# A nanobody against a mixed apolar and charged surface

The chemical problem at this site was to cover exposed leucines, prolines and a phenylalanine while accommodating the arginines and glutamate among them, since burying a charge without a partner is costly. The target was a bacterial long-chain-fatty-acid–CoA ligase, possibly a single domain of it. All structures and binding changes here were computed, and none was confirmed by measurement.

Target: MNAFPSTMMDEELNLWDFLERAAALFGRKEVVSRLHTGEVHRTTYAEVYQRARRLMGGLKALGVGVGDRVATLGFNHFRHLEAYFAVPGMGAVLHTANPRLSPREIAYILNHAEDKVLLFDPQLMPLVEALRPELKTVKHFVVMDEKAPRAT

Starting nanobody: QVQLVESGGGLVQPGGSLRLSCAASGFTSNNGFGGWFRQDPGKEREFVAALAWSDDWTAYADSVKGRFTISRDNAKNTLYLQMNNPKPEDTAVYYCARSDSYGLPWLPEGYRYWGQGTQVTVSS

Structure prediction before any mutation:
Amino acid sequence: MNAFPSTMMDEELNLWDFLERAAALFGRKEVVSRLHTGEVHRTTYAEVYQRARRLMGGLKALGVGVGDRVATLGFNHFRHLEAYFAVPGMGAVLHTANPRLSPREIAYILNHAEDKVLLFDPQLMPLVEALRPELKTVKHFVVMDEKAPRAT
Amino acid sequence: QVQLVESGGGLVQPGGSLRLSCAASGFTSNNGFGGWFRQDPGKEREFVAALAWSDDWTAYADSVKGRFTISRDNAKNTLYLQMNNPKPEDTAVYYCARSDSYGLPWLPEGYRYWGQGTQVTVSS
Repeated sequence: MNAFPSTMMDEELNLWDFLERAAALFGRKEVVSRLHTGEVHRTTYAEVYQRARRLMGGLKALGVGVGDRVATLGFNHFRHLEAYFAVPGMGAVLHTANPRLSPREIAYILNHAEDKVLLFDPQLMPLVEALRPELKTVKHFVVMDEKAPRAT
Repeated sequence: QVQLVESGGGLVQPGGSLRLSCAASGFTSNNGFGGWFRQDPGKEREFVAALAWSDDWTAYADSVKGRFTISRDNAKNTLYLQMNNPKPEDTAVYYCARSDSYGLPWLPEGYRYWGQGTQVTVSS
């Protein structure tokens, strides 16, 4: 996906740079999402940036480096916004796994992609626990709690 | 158009067995769960078991693991719950449910279609 046409720039636009600028210049601008329950969630670019920085630091502490694969599993994309910025921003590869696949298919794609970390919604905890014995590459399981991500 | 009909409920002795059946009509999706839930009067529905229709992945509530087995017969479009060694606390109205997509098999909200329920009573 190309954000900009080729110009005088020798490097591709980094999403992390975009988020930093958005937080600095338009930090109060809202990001509004509708939950599958009908509930509306609101945040700001400044808040997304702060959460993304914290997630990046946490992933680095878990040993995530350039080229490592980090998966997300969740129904609501807004709960994973910080991962969309943090993971590519640290040079790692984001893999957004579809929670609407069968549990066996989810295990297959996570192993096939060689995902090292699985970030998932709290409501998926029972599913992730059922899948753990089948997950051969994931080293760290991180629930994306509303307040802060935490390792399980 | 989609109808789920449970059968096989009734009275059973502790330590015995009972098999519940859930025949579906009008349902064509193979990309979802078949599930069993149960409910005591005045309480919320409780997850019992689920089966992924496409590949037979299964999950069970801790309270029934090793005693209950969920299964299906694709040719009959029928879901089963084999209840071995039932206990008095298994007494409830049992509901079958089907979804047309995967998701959260433990939550009633993940299922689009429901049967009317069948009473299971385990004598004390």

Numbering runs sequentially along each chain, with no antibody scheme. Every edit was made in the binder, and each step was compared with the parent sequence, the best design up to that point.

## The binding loops and the target's central stretch

The first step put methionine in place of Phe33, threonine in place of Asp55, serine in place of Gly103 and phenylalanine in place of Leu104. On the target, Phe33 had rested on Pro103, Asp55 had hydrogen-bonded to Ser102 and Arg104, Gly103 had grazed Phe75 and Pro99, and Leu104 had lain against Phe75, Gln123 and Leu124. Given these edits, the binder was expected to bind far worse. It could not be placed reliably, and no single edit could be blamed.

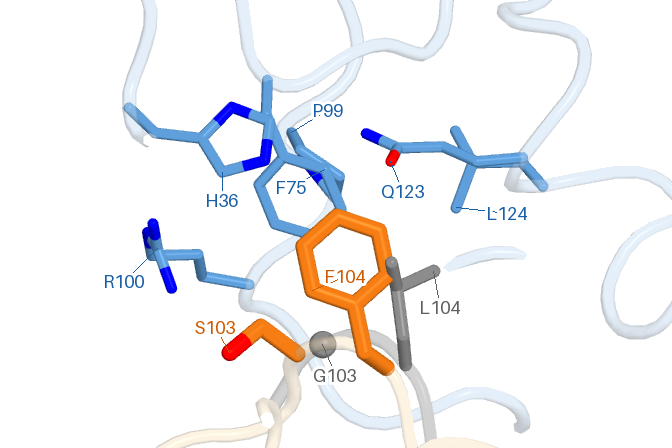
Leu104 to phenylalanine and Gly103 to serine, overlaid on the parent's pose near target Phe75, Pro99 and Leu124, with old side chains gray, new ones orange and target residues blue. The close-ups each come from a single predicted structure, whose polar contacts are dashed; only those that persist from model to model count as bonds in the text.

Next came arginine in place of Tyr102, whose ring lay along the target from Arg100 to Pro103. Introducing it sharply decreased predicted affinity. The binding position became uncertain, probably because a broad ring had given way to a flexible cation beside the target's own Arg100.

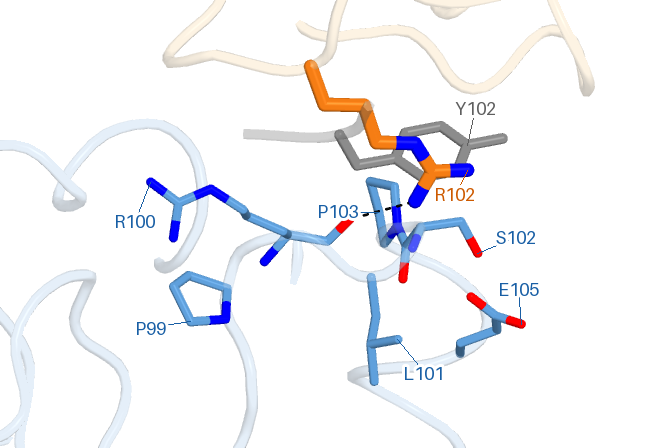
Tyr102 to arginine, beside target Arg100, Leu101, Ser102 and Pro103.

Methionine was then tried in place of Gly34, a CDR1 residue without steady target contact. Computed affinity turned out lower. No dependable complex emerged, and contacts did not explain why; the side chain may have crowded the binder's own loops.

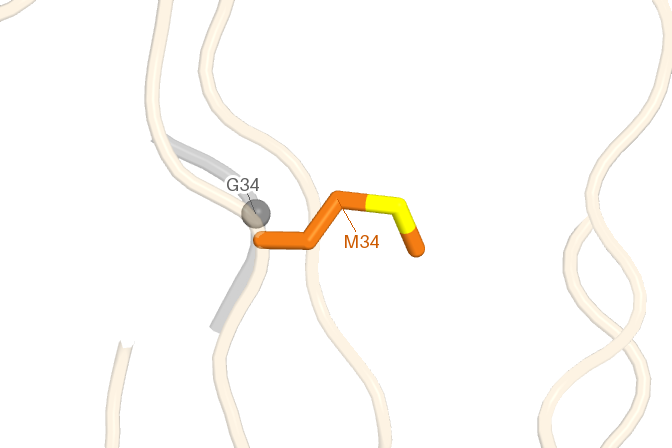
Gly34 to methionine, with no target residue close enough to be drawn.

## The rim and its neighboring contacts

The following step put glycine in place of Asp56, threonine in place of Ser99, asparagine in place of Leu107 and alanine in place of Arg112. Only Asp56 had reached the target, brushing Arg104. The predicted effect was favorable, and all four edits entered the parent sequence. Gly56 still brushed Arg104 and the others stayed clear, so the contacts neither explained the gain nor singled out an edit.

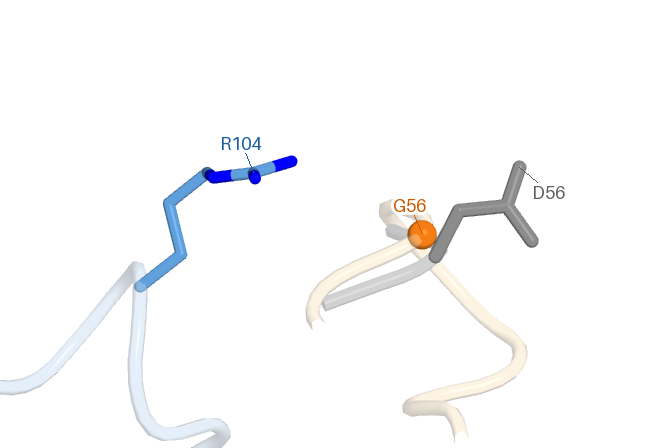
Asp56 to glycine, near target Arg104.

Threonine in place of Phe33 was then combined with leucine in place of both Gly56 and Ser101, and asparagine in place of Leu104. Phe33 had covered the target's Pro103 and Leu104 its Phe75 patch, while Gly56 and Ser101 had skimmed Arg104 and Arg100, respectively. With these edits in place, modelled binding fell steeply. No clear orientation remained. Making two apolar contacts polar was a plausible cause, though either new leucine could have contributed.

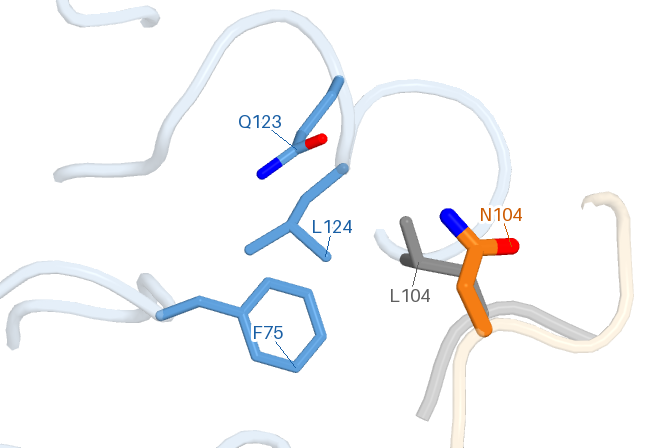
Leu104 to asparagine, overlaid on the parent's pose beside target Phe75, Gln123 and Leu124.

Another step put tyrosine in place of Ser54, leucine in place of both Asp55 and Trp57, and tryptophan in place of Ser101. The serines had lightly touched the target's Ser102 and Arg100, Asp55 had bonded to Ser102 and Arg104, and Trp57 had leaned on Pro103 and Leu127. For this binder, the set was predicted to hinder binding severely. The complex was poorly defined. Leucine could supply neither aspartate's side-chain hydrogen bonding nor tryptophan's breadth, but the added bulk might also have mattered.

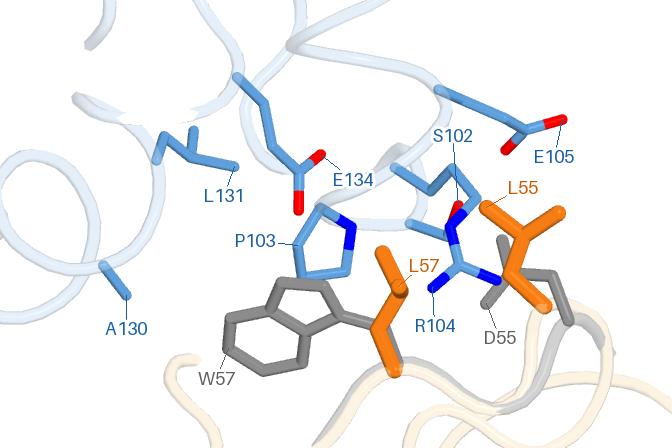
Trp57 and Asp55 to leucine, overlaid on the parent's pose near target Ser102, Pro103, Arg104 and Ala130.

## Around the target's two arginines

Serine in place of Gly103 was now tried alone, where the glycine just reached the target's Phe75, Pro99 and Arg100. Given this edit, the binder was expected to bind much worse. Its placement became unreliable, suggesting that the loop had little room here or needed glycine's backbone freedom.

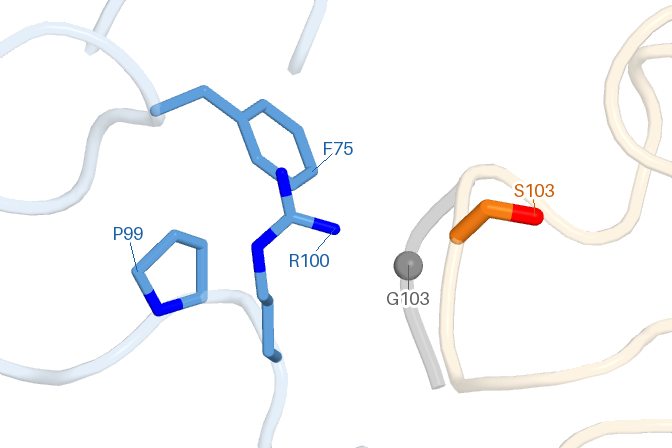
Gly103 to serine, beside target Phe75, Pro99 and Arg100.

Glutamate was put in place of Gly110, a CDR3 residue with no lasting target contact. Introducing it increased predicted affinity, and it was carried forward. Glu110 formed a salt bridge with the target's Arg100, its side chain apparently long enough to bring a counter-charge from the edge of the interface.

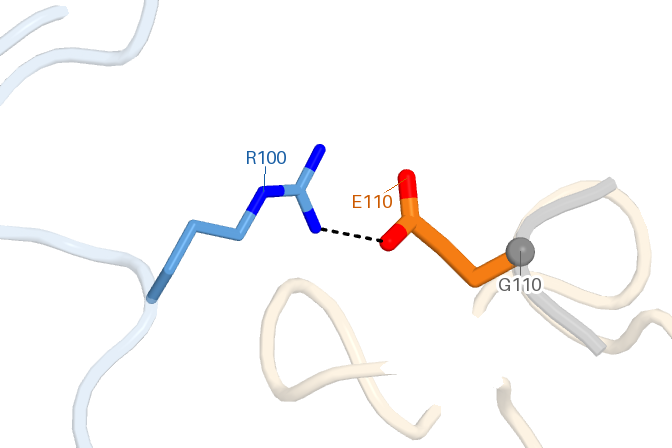
Gly110 to glutamate, with target Arg100.

Leucine then went in place of Tyr102, which lay on the target's Arg100, Leu101 and Ser102 and by now made a backbone hydrogen bond to Arg100. Computed affinity turned out far lower. No trustworthy arrangement was found. Since leucine, like arginine, had fared badly, the flat aromatic ring probably mattered beyond charge or hydrophobicity alone.

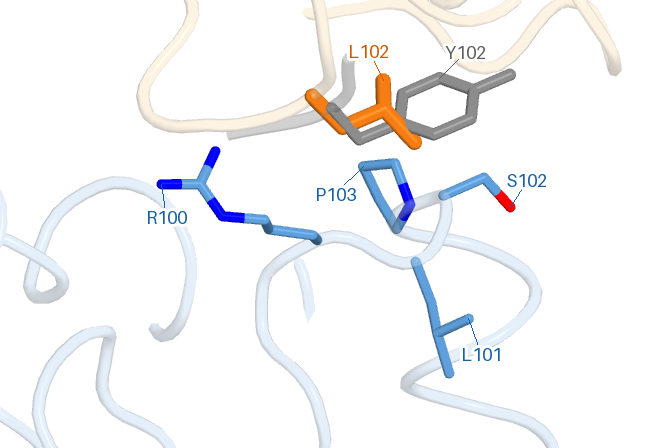
Tyr102 to leucine, along target Arg100 through Pro103.

Valine was tried in place of Gly56, which had only fleeting contact with the target's Arg104. The predicted effect was strongly unfavorable. The binder had no settled position. Aspartate and glycine, both accepted here, suit tight turns better than branched valine, so strain in CDR2 was a possible cause.

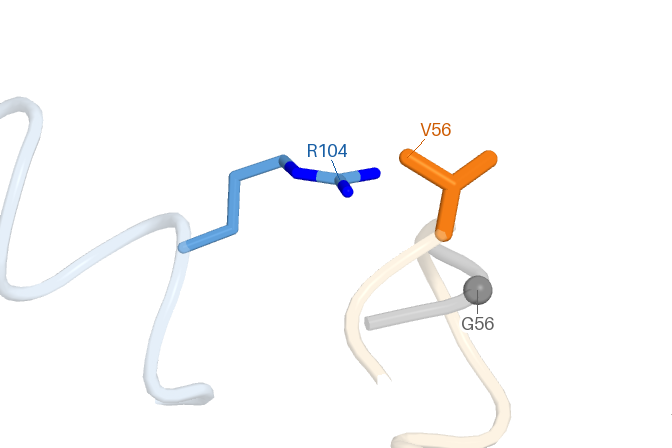
Gly56 to valine, overlaid on the parent's pose near target Arg104.

Serine was next put in place of Glu110, the partner of the target's Arg100. With it in place, modelled binding fell. Ser110 made no steady contact, and Tyr102 lost its backbone hydrogen bond to Arg100, although Trp106 gained contact with the target's Ala130. The salt bridge may therefore also have held the arginine in position for Tyr102.

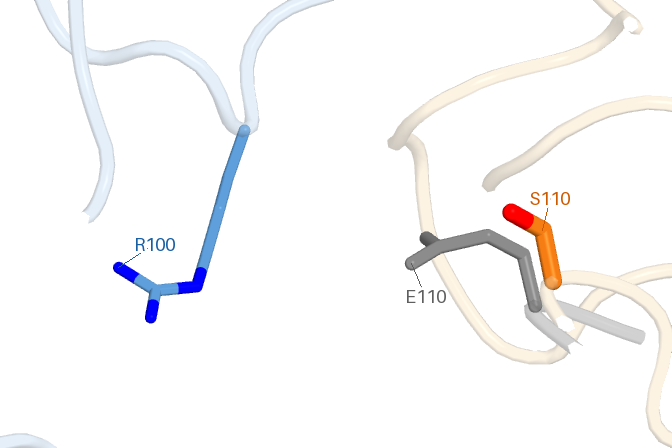
Glu110 to serine, with target Arg100.

## The target's prolines and adjoining residues

Serine in place of Phe33 removed the ring that sat on the target's Pro103. For this binder, the edit was predicted to hinder binding greatly. No convincing complex formed in the model. Aromatic rings stack well on proline, and a small hydroxyl side chain presumably left it uncovered.

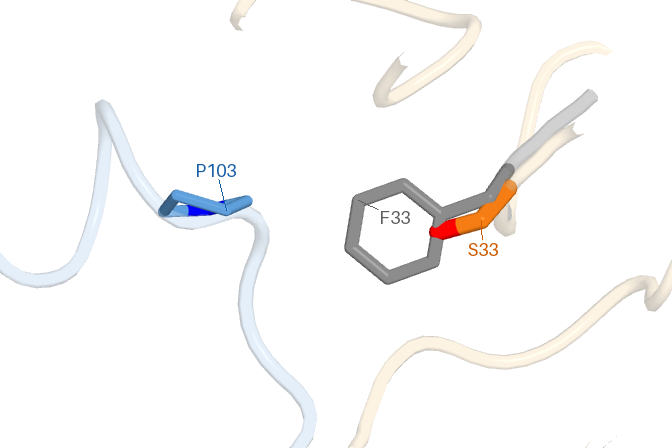
Phe33 to serine, beside target Pro103.

Glutamine was tried in place of Gly103, at its glancing contact with the target's Phe75, Pro99 and Arg100. Given glutamine, the binder was expected to bind far worse. The new residue only grazed Arg100. Trp57 gained contact with the target's Ala130, but Arg100 lost both the Tyr102 hydrogen bond and the Glu110 salt bridge, as though the loop had shifted.

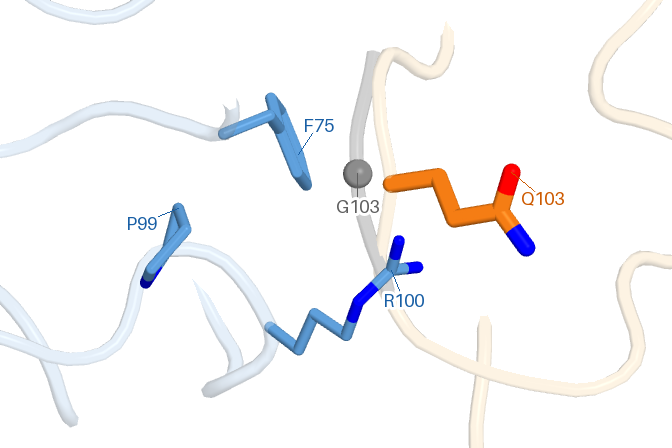
Gly103 to glutamine, near target Phe75, Pro99 and Arg100.

The shorter asparagine followed in place of the same Gly103. Introducing it also greatly decreased predicted affinity. It brushed the target's Phe75, with the same Trp57 gain and the same two losses at Arg100. Serine, glutamine and asparagine together suggested that even a small side chain disturbed this part of CDR3.

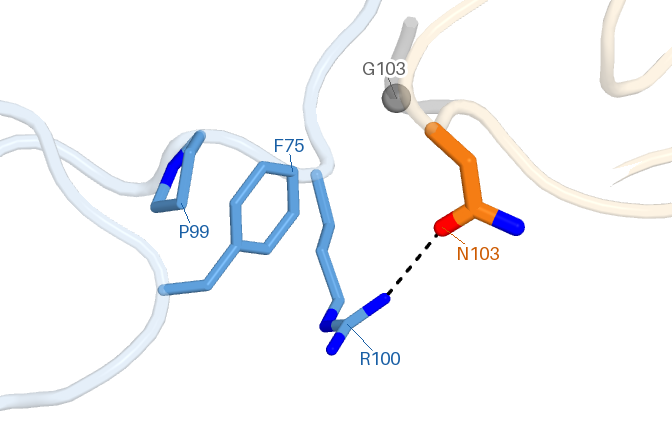
Gly103 to asparagine, near target Phe75, Pro99 and Arg100.

Proline was put in place of Asp55, which bonded to the target's Ser102 and made a backbone hydrogen bond with Arg104 while lying against it. Computed affinity turned out much lower. The docking became indeterminate. Proline lacks both a carboxylate and a backbone NH, so it probably lost polar contacts and may have bent the loop.

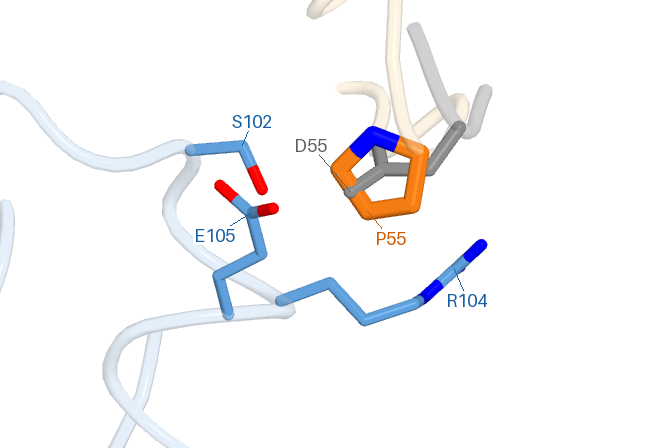
Asp55 to proline, overlaid on the parent's pose beside target Ser102 and Arg104.

Phenylalanine was put in place of the binder's Pro105, which had no consistent target contact. The predicted effect was favorable, and the edit was kept. Phe105 settled onto the target's Leu127, while Trp106 gained Leu124, and Trp57 gained Ala130 and a hydrogen bond to Glu134. The ring likely covered exposed apolar surface, and removing proline may have let its neighbors adjust.

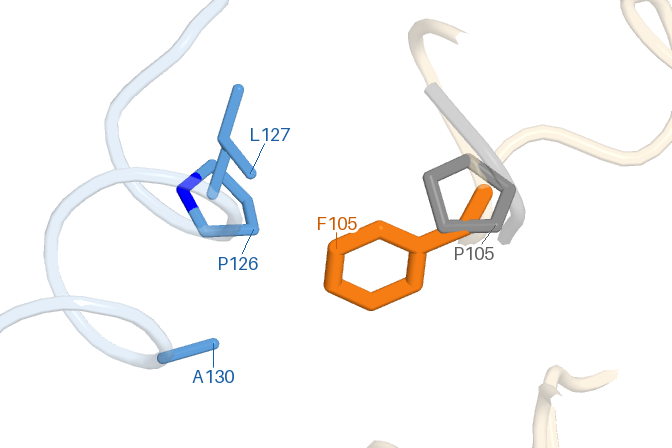
Pro105 to phenylalanine, beside target Pro126, Leu127 and Ala130.

## The interface as a whole

The best design carried Gly56, Thr99, Phe105, Asn107, Glu110 and Ala112. It was predicted to bind far better than the starting nanobody, with a confidently modelled interface.

Final nanobody: QVQLVESGGGLVQPGGSLRLSCAASGFTSNNGFGGWFRQDPGKEREFVAALAWSDGWTAYADSVKGRFTISRDNAKNTLYLQMNNPKPEDTAVYYCARTDSYGLFWNPEEYAYWGQGTQVTVSS

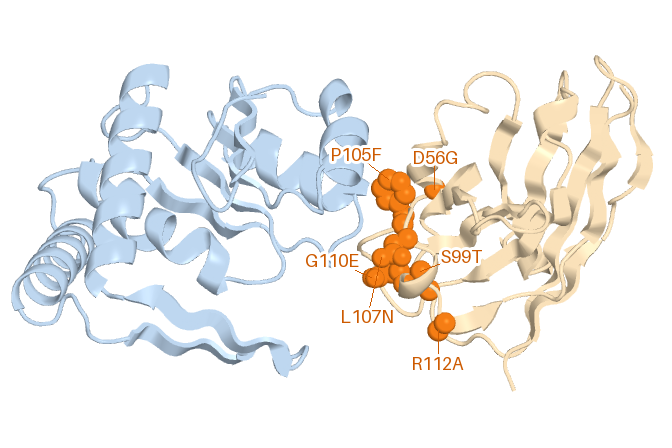
The final complex, with the target pale blue, the binder pale orange and side chains that differ from the start as orange spheres.

The predictions favored aromatic cover for the target's central stretch, with binder Phe33 on Pro103 and Tyr102 along Arg100 to Ser102. They also favored polar partners near the arginines, with Asp55 at Ser102 and Arg104, and Glu110 reaching Arg100. The apolar surface was met by binder Leu104 on Phe75, Phe105 on Leu127, Trp106 on Leu124, Pro126 and Leu127, and Trp57 on Pro103 and Ala130, with its hydrogen bond to Glu134. Of these four, only Phe105 was tested alone.

In the binder, the predictions argued against losing the rings at 33 and 102, against proline at 55 and against serine at 110. They also favored keeping glycine at 34, 56 and 103, where methionine, valine and small or longer polar side chains, respectively, all lowered predicted binding even though the glycines had made little or no contact with the target.